User: The target is a bacterial integrase DNA-binding domain-containing protein.

Target sequence: MLLQVARTTKPLTNIEVKQAKPKAKEFNLSDGDGLSLKVKPNSSKLWFFNYYRPHSKKRANLSFGSFPEIPLAQARSKRLDARGF

Starting antibody Fv, numbered sequentially along each chain: VH: EVQLVESGGDLVKPGGSLKLSCAASGFTFSKRWMSWVRQTPDKRLEWVATISKLSTLIYYPDSVKGRFTISRDNAKNTLYLQMSSLKSEDSAMYYCARIKYWPFLPFDYWGQGTLVTVSA VL: DIVMTQSPSSLTVTAGEKVTMSCTSSQSLYSSDQDDELLTWYQQKPGQPPKVLIYWADIRDSGVPDRFTGSGSGTDFTLTISSVQAEDLAVYYCQNINIYRVTFGGGTKLELK

A model of the two together, with the target as the first chain:
Amino acid sequence: MLLQVARTTKPLTNIEVKQAKPKAKEFNLSDGDGLSLKVKPNSSKLWFFNYYRPHSKKRANLSFGSFPEIPLAQARSKRLDARGF
Amino acid sequence: EVQLVESGGDLVKPGGSLKLSCAASGFTFSKRWMSWVRQTPDKRLEWVATISKLSTLIYYPDSVKGRFTISRDNAKNTLYLQMSSLKSEDSAMYYCARIKYWPFLPFDYWGQGTLVTVSA
Amino acid sequence: DIVMTQSPSSLTVTAGEKVTMSCTSSQSLYSSDQDDELLTWYQQKPGQPPKVLIYWADIRDSGVPDRFTGSGSGTDFTLTISSVQAEDLAVYYCQNINIYRVTFGGGTKLELK
Repeated sequence: MLLQVARTTKPLTNIEVKQAKPKAKEFNLSDGDGLSLKVKPNSSKLWFFNYYRPHSKKRANLSFGSFPEIPLAQARSKRLDARGF
Repeated sequence: EVQLVESGGDLVKPGGSLKLSCAASGFTFSKRWMSWVRQTPDKRLEWVATISKLSTLIYYPDSVKGRFTISRDNAKNTLYLQMSSLKSEDSAMYYCARIKYWPFLPFDYWGQGTLVTVSA
Repeated sequence: DIVMTQSPSSLTVTAGEKVTMSCTSSQSLYSSDQDDELLTWYQQKPGQPPKVLIYWADIRDSGVPDRFTGSGSGTDFTLTISSVQAEDLAVYYCQNINIYRVTFGGGTKLELK
């Protein structure tokens, strides 16, 4: 097991993901444990998994795809798959 | 010691299908991302497919997307490549490759390959 | 796709000489998402599969001799062998390791006189 991002924030709900509105600047909604939804000004909603790189203490991201093509439950399954590096 | 042993390479006609297998041993297969990479007769290397530990993240180049399917059986420590609609440009030595301990790292172990020839 | 171009296609040197070979990419290999250069060098000896030498442009893989050095950034990368040994006869490939669009260079064949 390489690196694990641990976070104890409130998980997202399907409603929060679906109803997230774009703003002038992009922002992230966190589901905890490295999973977040990036909401871009153009309305795009993109799933990212944030982790620590094993050779440095820097954080990095792995893309899981777009909402709604990838719903929250599926993004969480991808997080489980990607976790434990 | 790590081993990756490919099998299933054969001579097939254009439009045909073939399924490759890769038997893994000497490491925890279920904890590693895996890929297929091919080497064409002119010695060029071409990436073919990548699959995550639990098969929820799968990637293909455009040249094979829709024709090839990568899969794995973690209970059997086996990686697969189902190929369909085969073309002459798919002729190559097909390697099973293991990705180092996370997805943006190199292929740190390669098998010896299995030969696929697509010819009329 | 990112096109990887290696030069020269082959070279012949005397044992003990310093060798330099280049790899250029059609687009930058720096990934802000990974905060690193997504470039790997492989060595393929005759009759064998490729073996990792250098990853992330300049990190030697475990067990790779110190004579192998990777350098470069952006679109221009170099593999250097400070003193070539007989066992270094191989084709050397560079690779873009962007998991979404993995591509390889055409290779540089190293031969000894």

All structures and outcomes here are computed, not measured.

The first candidate is heavy L57->F, where leucine rests against target F64 and K78. Is the target predicted to be held more firmly?

Advisor: Yes, more firmly, and this becomes the baseline. Phenylalanine keeps both contacts and adds target L62 and D81, although heavy W33 loses L62. The broader ring probably covers this partly hydrophobic patch better.

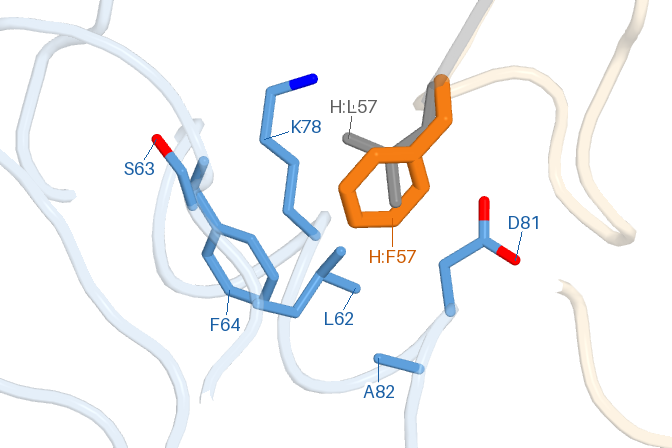
Heavy L57->F near target L62, F64, K78 and D81, with the old side chain gray, the new one orange and the target blue. Here and below, any dashes link polar atoms that lie close in one sampled model; the text counts only contacts that most of the models share.

User: Heavy K53 hydrogen-bonds to target D81 and R83, and light D35 forms a salt bridge with target K58. Would heavy K53->R with light D35->S be a step backward?

Advisor: No, a predicted step forward, and both are kept. Arginine bonds to the backbone of target L80 and D81 and lies against G84. Serine trades the salt bridge for hydrogen bonds with target R53 and the R59 backbone. Either mutation could explain the gain.

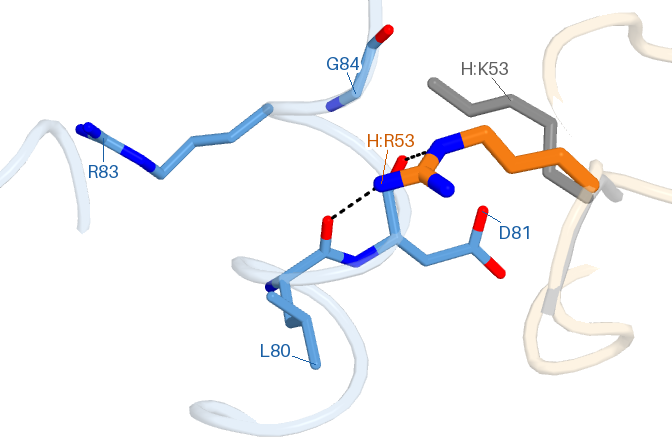
Heavy K53->R beside target L80, D81, R83 and G84.

User: Heavy W102 touches target Y51, R53, P54 and F85. Up, down, or flat: predicted binding after heavy W102->E?

Advisor: Flat, so the baseline stays. Glutamate retains only target P54 and F85, and light S35 loses its hydrogen bonds. The contacts don't explain why this is tolerated.

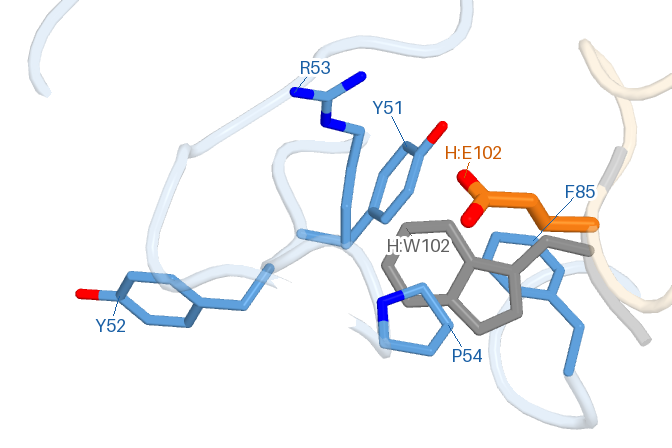
Heavy W102->E with target Y51, R53, P54 and F85.

User: Heavy F57 meets target L62, F64, K78, D81 and A82, while light S35 meets target R53, K58 and R59. Does heavy F57->G with light S35->A tighten the modelled grip?

Advisor: No, it loosens greatly, and neither is kept. Glycine only grazes target D81, and alanine target R53. Removing the ring probably leaves a gap, while alanine lacks serine's hydrogen-bonding hydroxyl.

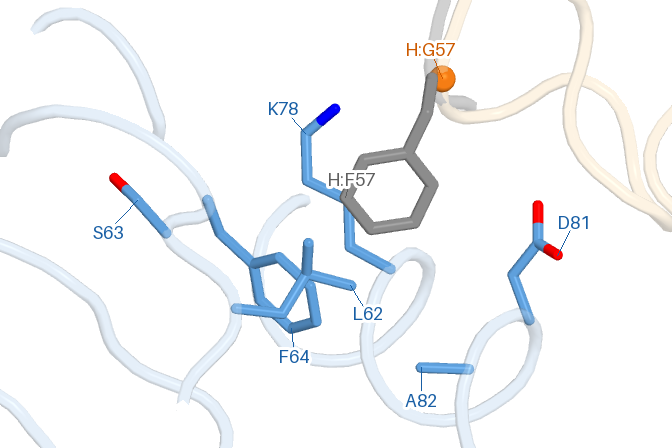
Heavy F57->G facing target L62, F64, K78 and D81.

User: Heavy Y59 just brushes target S63. Would heavy Y59->G be a setback?

Advisor: No, more like standing still in the predictions, so the baseline holds. Glycine makes no lasting contact, and small gains and losses appear elsewhere. The tyrosine seems peripheral.

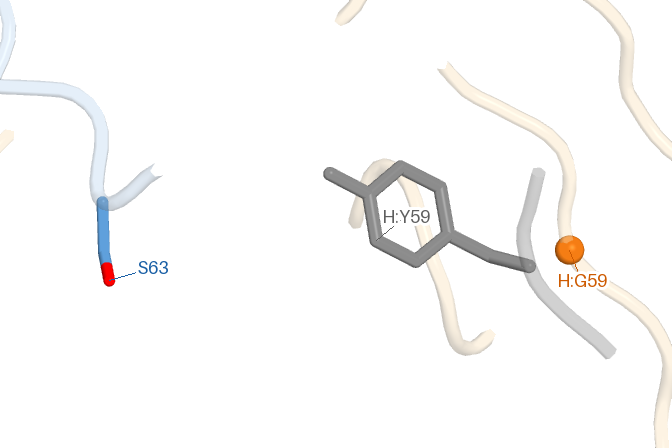
Heavy Y59->G near target S63.

User: The next candidate combines heavy F57->L and light S35->D, reverting the residues by target F64 and K58, with heavy Y101->F, where tyrosine touches target P54 and H55. Is predicted binding up, down, or flat?

Advisor: Down, so none is adopted. Leucine holds only target F64 and K78, aspartate skims target R53 and K58, and phenylalanine has no steady partner. Any of these losses could contribute.

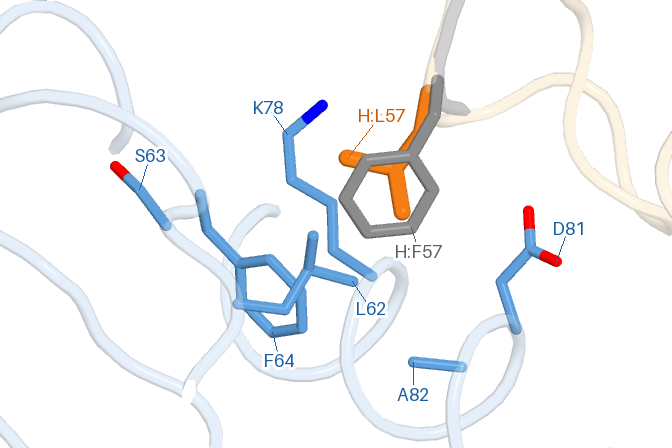
Heavy F57->L beside target L62, F64, K78 and A82.

User: Heavy L54 sits against target L80 and D81, and light D33 pairs backbones with target N61. Should heavy L54->H with light D33->L hold the target more firmly?

Advisor: No, far less firmly by prediction, and both are dropped. The new leucine keeps target N61 and adds F48, but histidine loses target L80. Light S35 and Y100 also each lose a hydrogen bond. Histidine may suit nonpolar L80 poorly, though its effect isn't isolated.

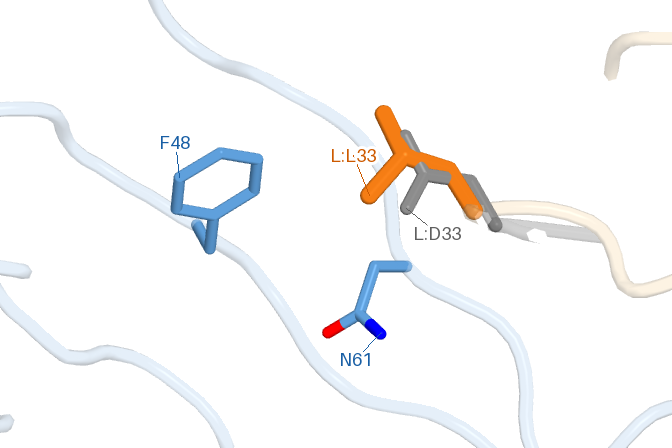
Light D33->L with target F48 and N61.

User: Light D33 contacts target N61, light D36 forms a salt bridge with target R53, and light W56 leans on that same arginine. Would light D33->R, D36->E and W56->H together set the binder back?

Advisor: No, they advance it in the predictions, and all three join the baseline. Arginine keeps target N61 and reaches F48, glutamate preserves the salt bridge, and histidine makes no steady contact. Heavy T56 and W102 gain target S77 and H55, respectively, so the benefit may be spread across the interface.

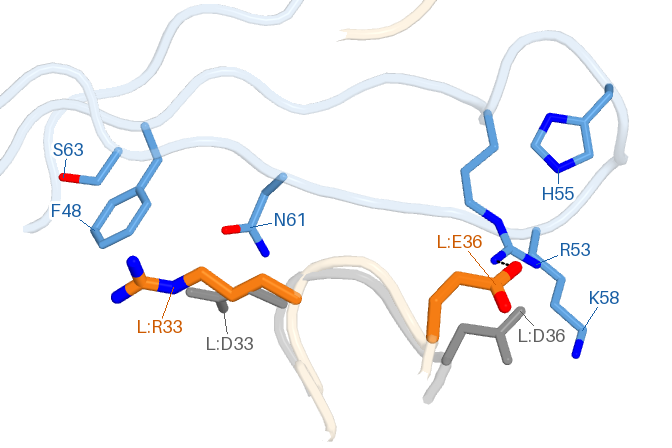
Light D33->R and D36->E among target F48, R53 and N61.

User: Light E36 now pairs with target R53. Does computed binding rise, fall, or stay level after light E36->D?

Advisor: It stays level, and the baseline keeps glutamate. Aspartate makes the same salt bridge, suggesting that charge matters more than length here.

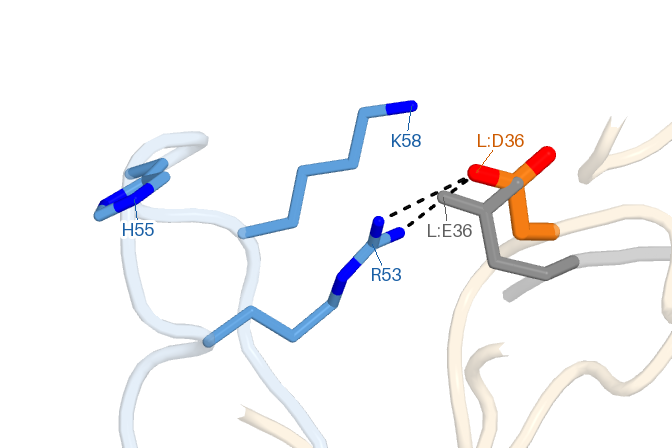
Light E36->D near target R53, H55 and K58.

User: Heavy L54 touches target L80 and D81, and light R33 touches target F48 and N61. Is firmer binding expected from heavy L54->F with light R33->K?

Advisor: No, the prediction is much weaker binding, so the baseline stands. Phenylalanine loses target L80, and lysine loses the backbone bond to target N61. Both rings tried at heavy 54 give up L80, hinting that leucine's shape fits better, but each comes with a second mutation.

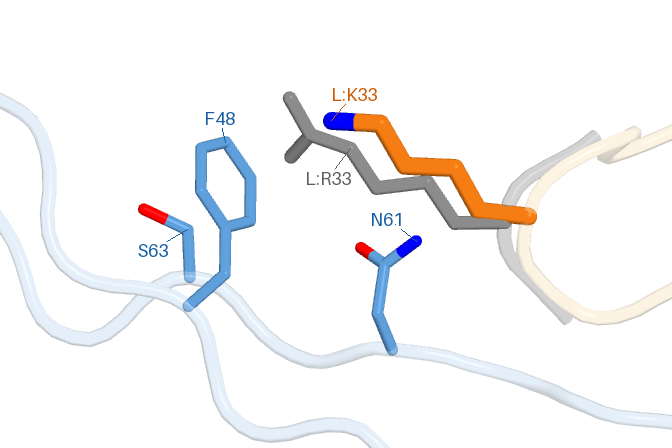
Light R33->K beside target F48, N61 and S63.

User: Heavy T56 lies along target S77, K78 and D81, its hydroxyl bonding to D81. Would heavy T56->E be a step backward, combined with light R33->H at the contact with target F48 and N61?

Advisor: Yes, predicted binding worsens, and neither is kept. Glutamate retains the backbone bonds but loses the hydroxyl's, and its charge may repel target D81. Histidine gives up target F48 while adding a hydrogen bond to N61. Their effects can't be separated.

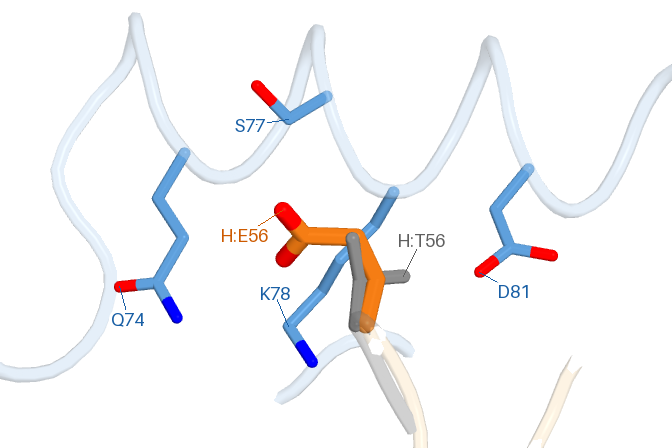
Heavy T56->E with target S77, K78 and D81.

User: Light R33 still lies against target F48 and N61. Up, down, or flat: modelled binding after light R33->D alone?

Advisor: Flat, so arginine stays. Aspartate keeps only the backbone pairing with target N61. The F48 contact therefore seems dispensable, and arginine alone is unlikely to explain the earlier triple mutation's gain.

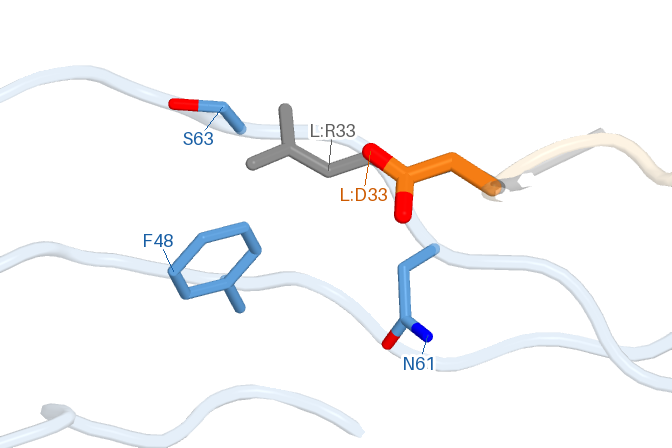
Light R33->D near target F48, N61 and S63.

User: Heavy P103 touches only target F85. Does heavy P103->F leave the target bound more firmly than the baseline does?

Advisor: Yes, more firmly in the predictions, making this the new baseline. Phenylalanine reaches target L3, F49, Y51, L62 and A82. Other contacts shift, with heavy K31 gaining target F85 as heavy W33 loses it. The ring likely fills a hydrophobic hollow beyond proline's reach.

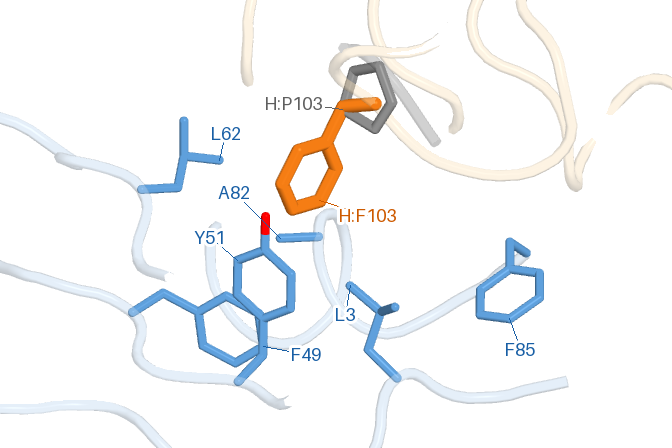
Heavy P103->F among target L3, F49, Y51, L62, A82 and F85.

User: Heavy W102 now rests on target L3, Y51, R53 and P54. Would heavy W102->N lose ground?

Advisor: Yes, computed binding weakens, so tryptophan stays. Asparagine touches only target F85. Lost bulk can't be the whole explanation, given the neutral result for glutamate. Tryptophan may matter more now that heavy F103 sits beside it.

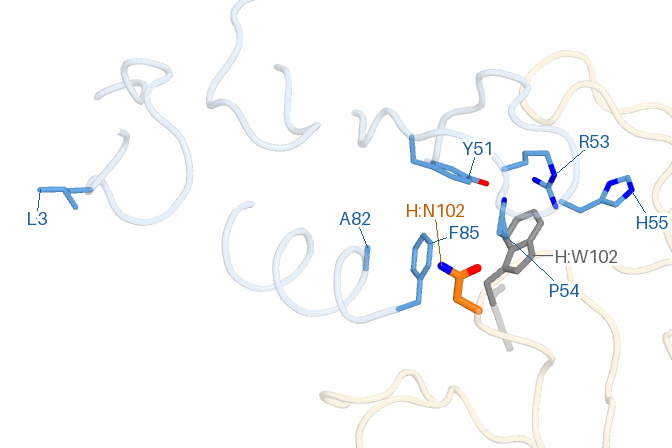
Heavy W102->N with target L3, Y51, R53, P54 and F85.

User: Heavy K31 touches target F85, heavy F103 occupies that hollow, and light S35 now only grazes target R53 and R59. Which way does predicted binding go with heavy K31->S, heavy F103->E and light S35->V?

Advisor: Sharply down, and all are discarded. Glutamate keeps only target L62, while serine scarcely reaches target F85 and valine target K58. Placing a charge among hydrophobic residues is a plausible cause, though the other mutations may contribute.

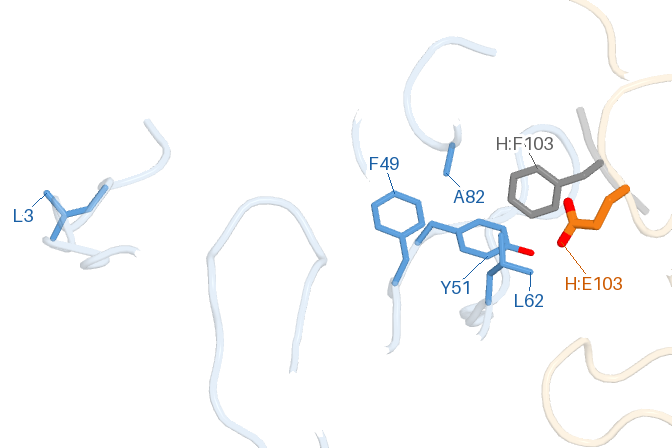
Heavy F103->E facing target L3, F49, Y51, L62 and A82.

User: Heavy F57 still spans target L62, F64, K78, D81 and A82. Does heavy F57->L give a firmer predicted hold on this baseline?

Advisor: No, about as firm, so phenylalanine remains. Leucine again touches only target F64 and K78. The ring's earlier advantage may fade because heavy F103 also covers target L62 and A82, and light Y100 picks up L62 in this candidate.

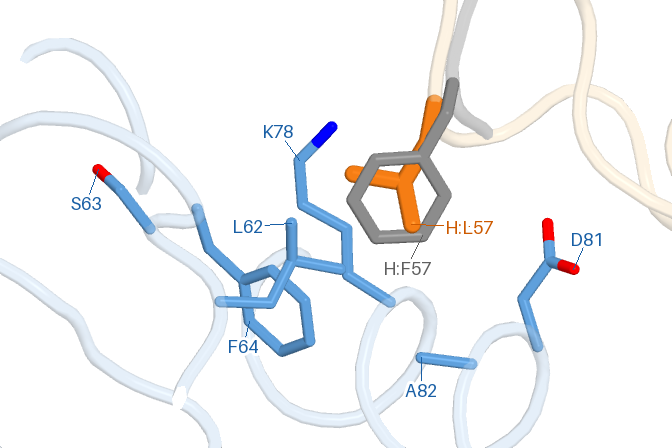
Heavy F57->L near target L62, F64, K78, D81 and A82.

User: Which design comes out best, and what does this target want?

Advisor: The best carries heavy K53->R, L57->F and P103->F with light D33->R, D35->S, D36->E and W56->H. It is predicted to bind far better than the start, with a confidently modelled interface.

Final sequence: VH: EVQLVESGGDLVKPGGSLKLSCAASGFTFSKRWMSWVRQTPDKRLEWVATISRLSTFIYYPDSVKGRFTISRDNAKNTLYLQMSSLKSEDSAMYYCARIKYWFFLPFDYWGQGTLVTVSA VL: DIVMTQSPSSLTVTAGEKVTMSCTSSQSLYSSRQSEELLTWYQQKPGQPPKVLIYHADIRDSGVPDRFTGSGSGTDFTLTISSVQAEDLAVYYCQNINIYRVTFGGGTKLELK

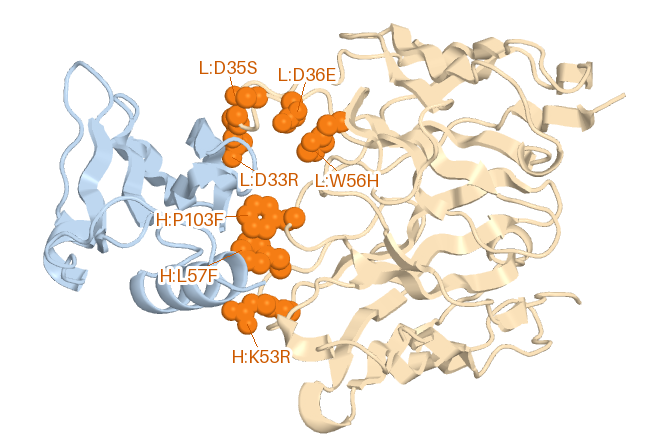
The final complex, with the target pale blue, the binder pale orange and side chains that differ from the start as orange spheres.

The predictions favor hydrophobic cover around target L62 and A82: phenylalanine at heavy 103, tryptophan beside it at 102, and phenylalanine at heavy 57, where leucine also serves once heavy F103 is present. They favor heavy 52 to 56 surrounding target D81 with hydrogen bonds, probably best with arginine at 53, leucine at 54 and threonine at 56, although that evidence comes from combined mutations.

The favored light chain supplies polar contacts. Light Q34 bonds to target Y51, R53 and N61, either acidic residue at light 36 pairs with target R53, and arginine or aspartate at light 33 keeps the backbone bond to target N61.

The predictions argue against asparagine at heavy 102 and, less certainly because other mutations accompany them, against glycine at heavy 57, rings at heavy 54 and negative charge at heavy 56 or 103.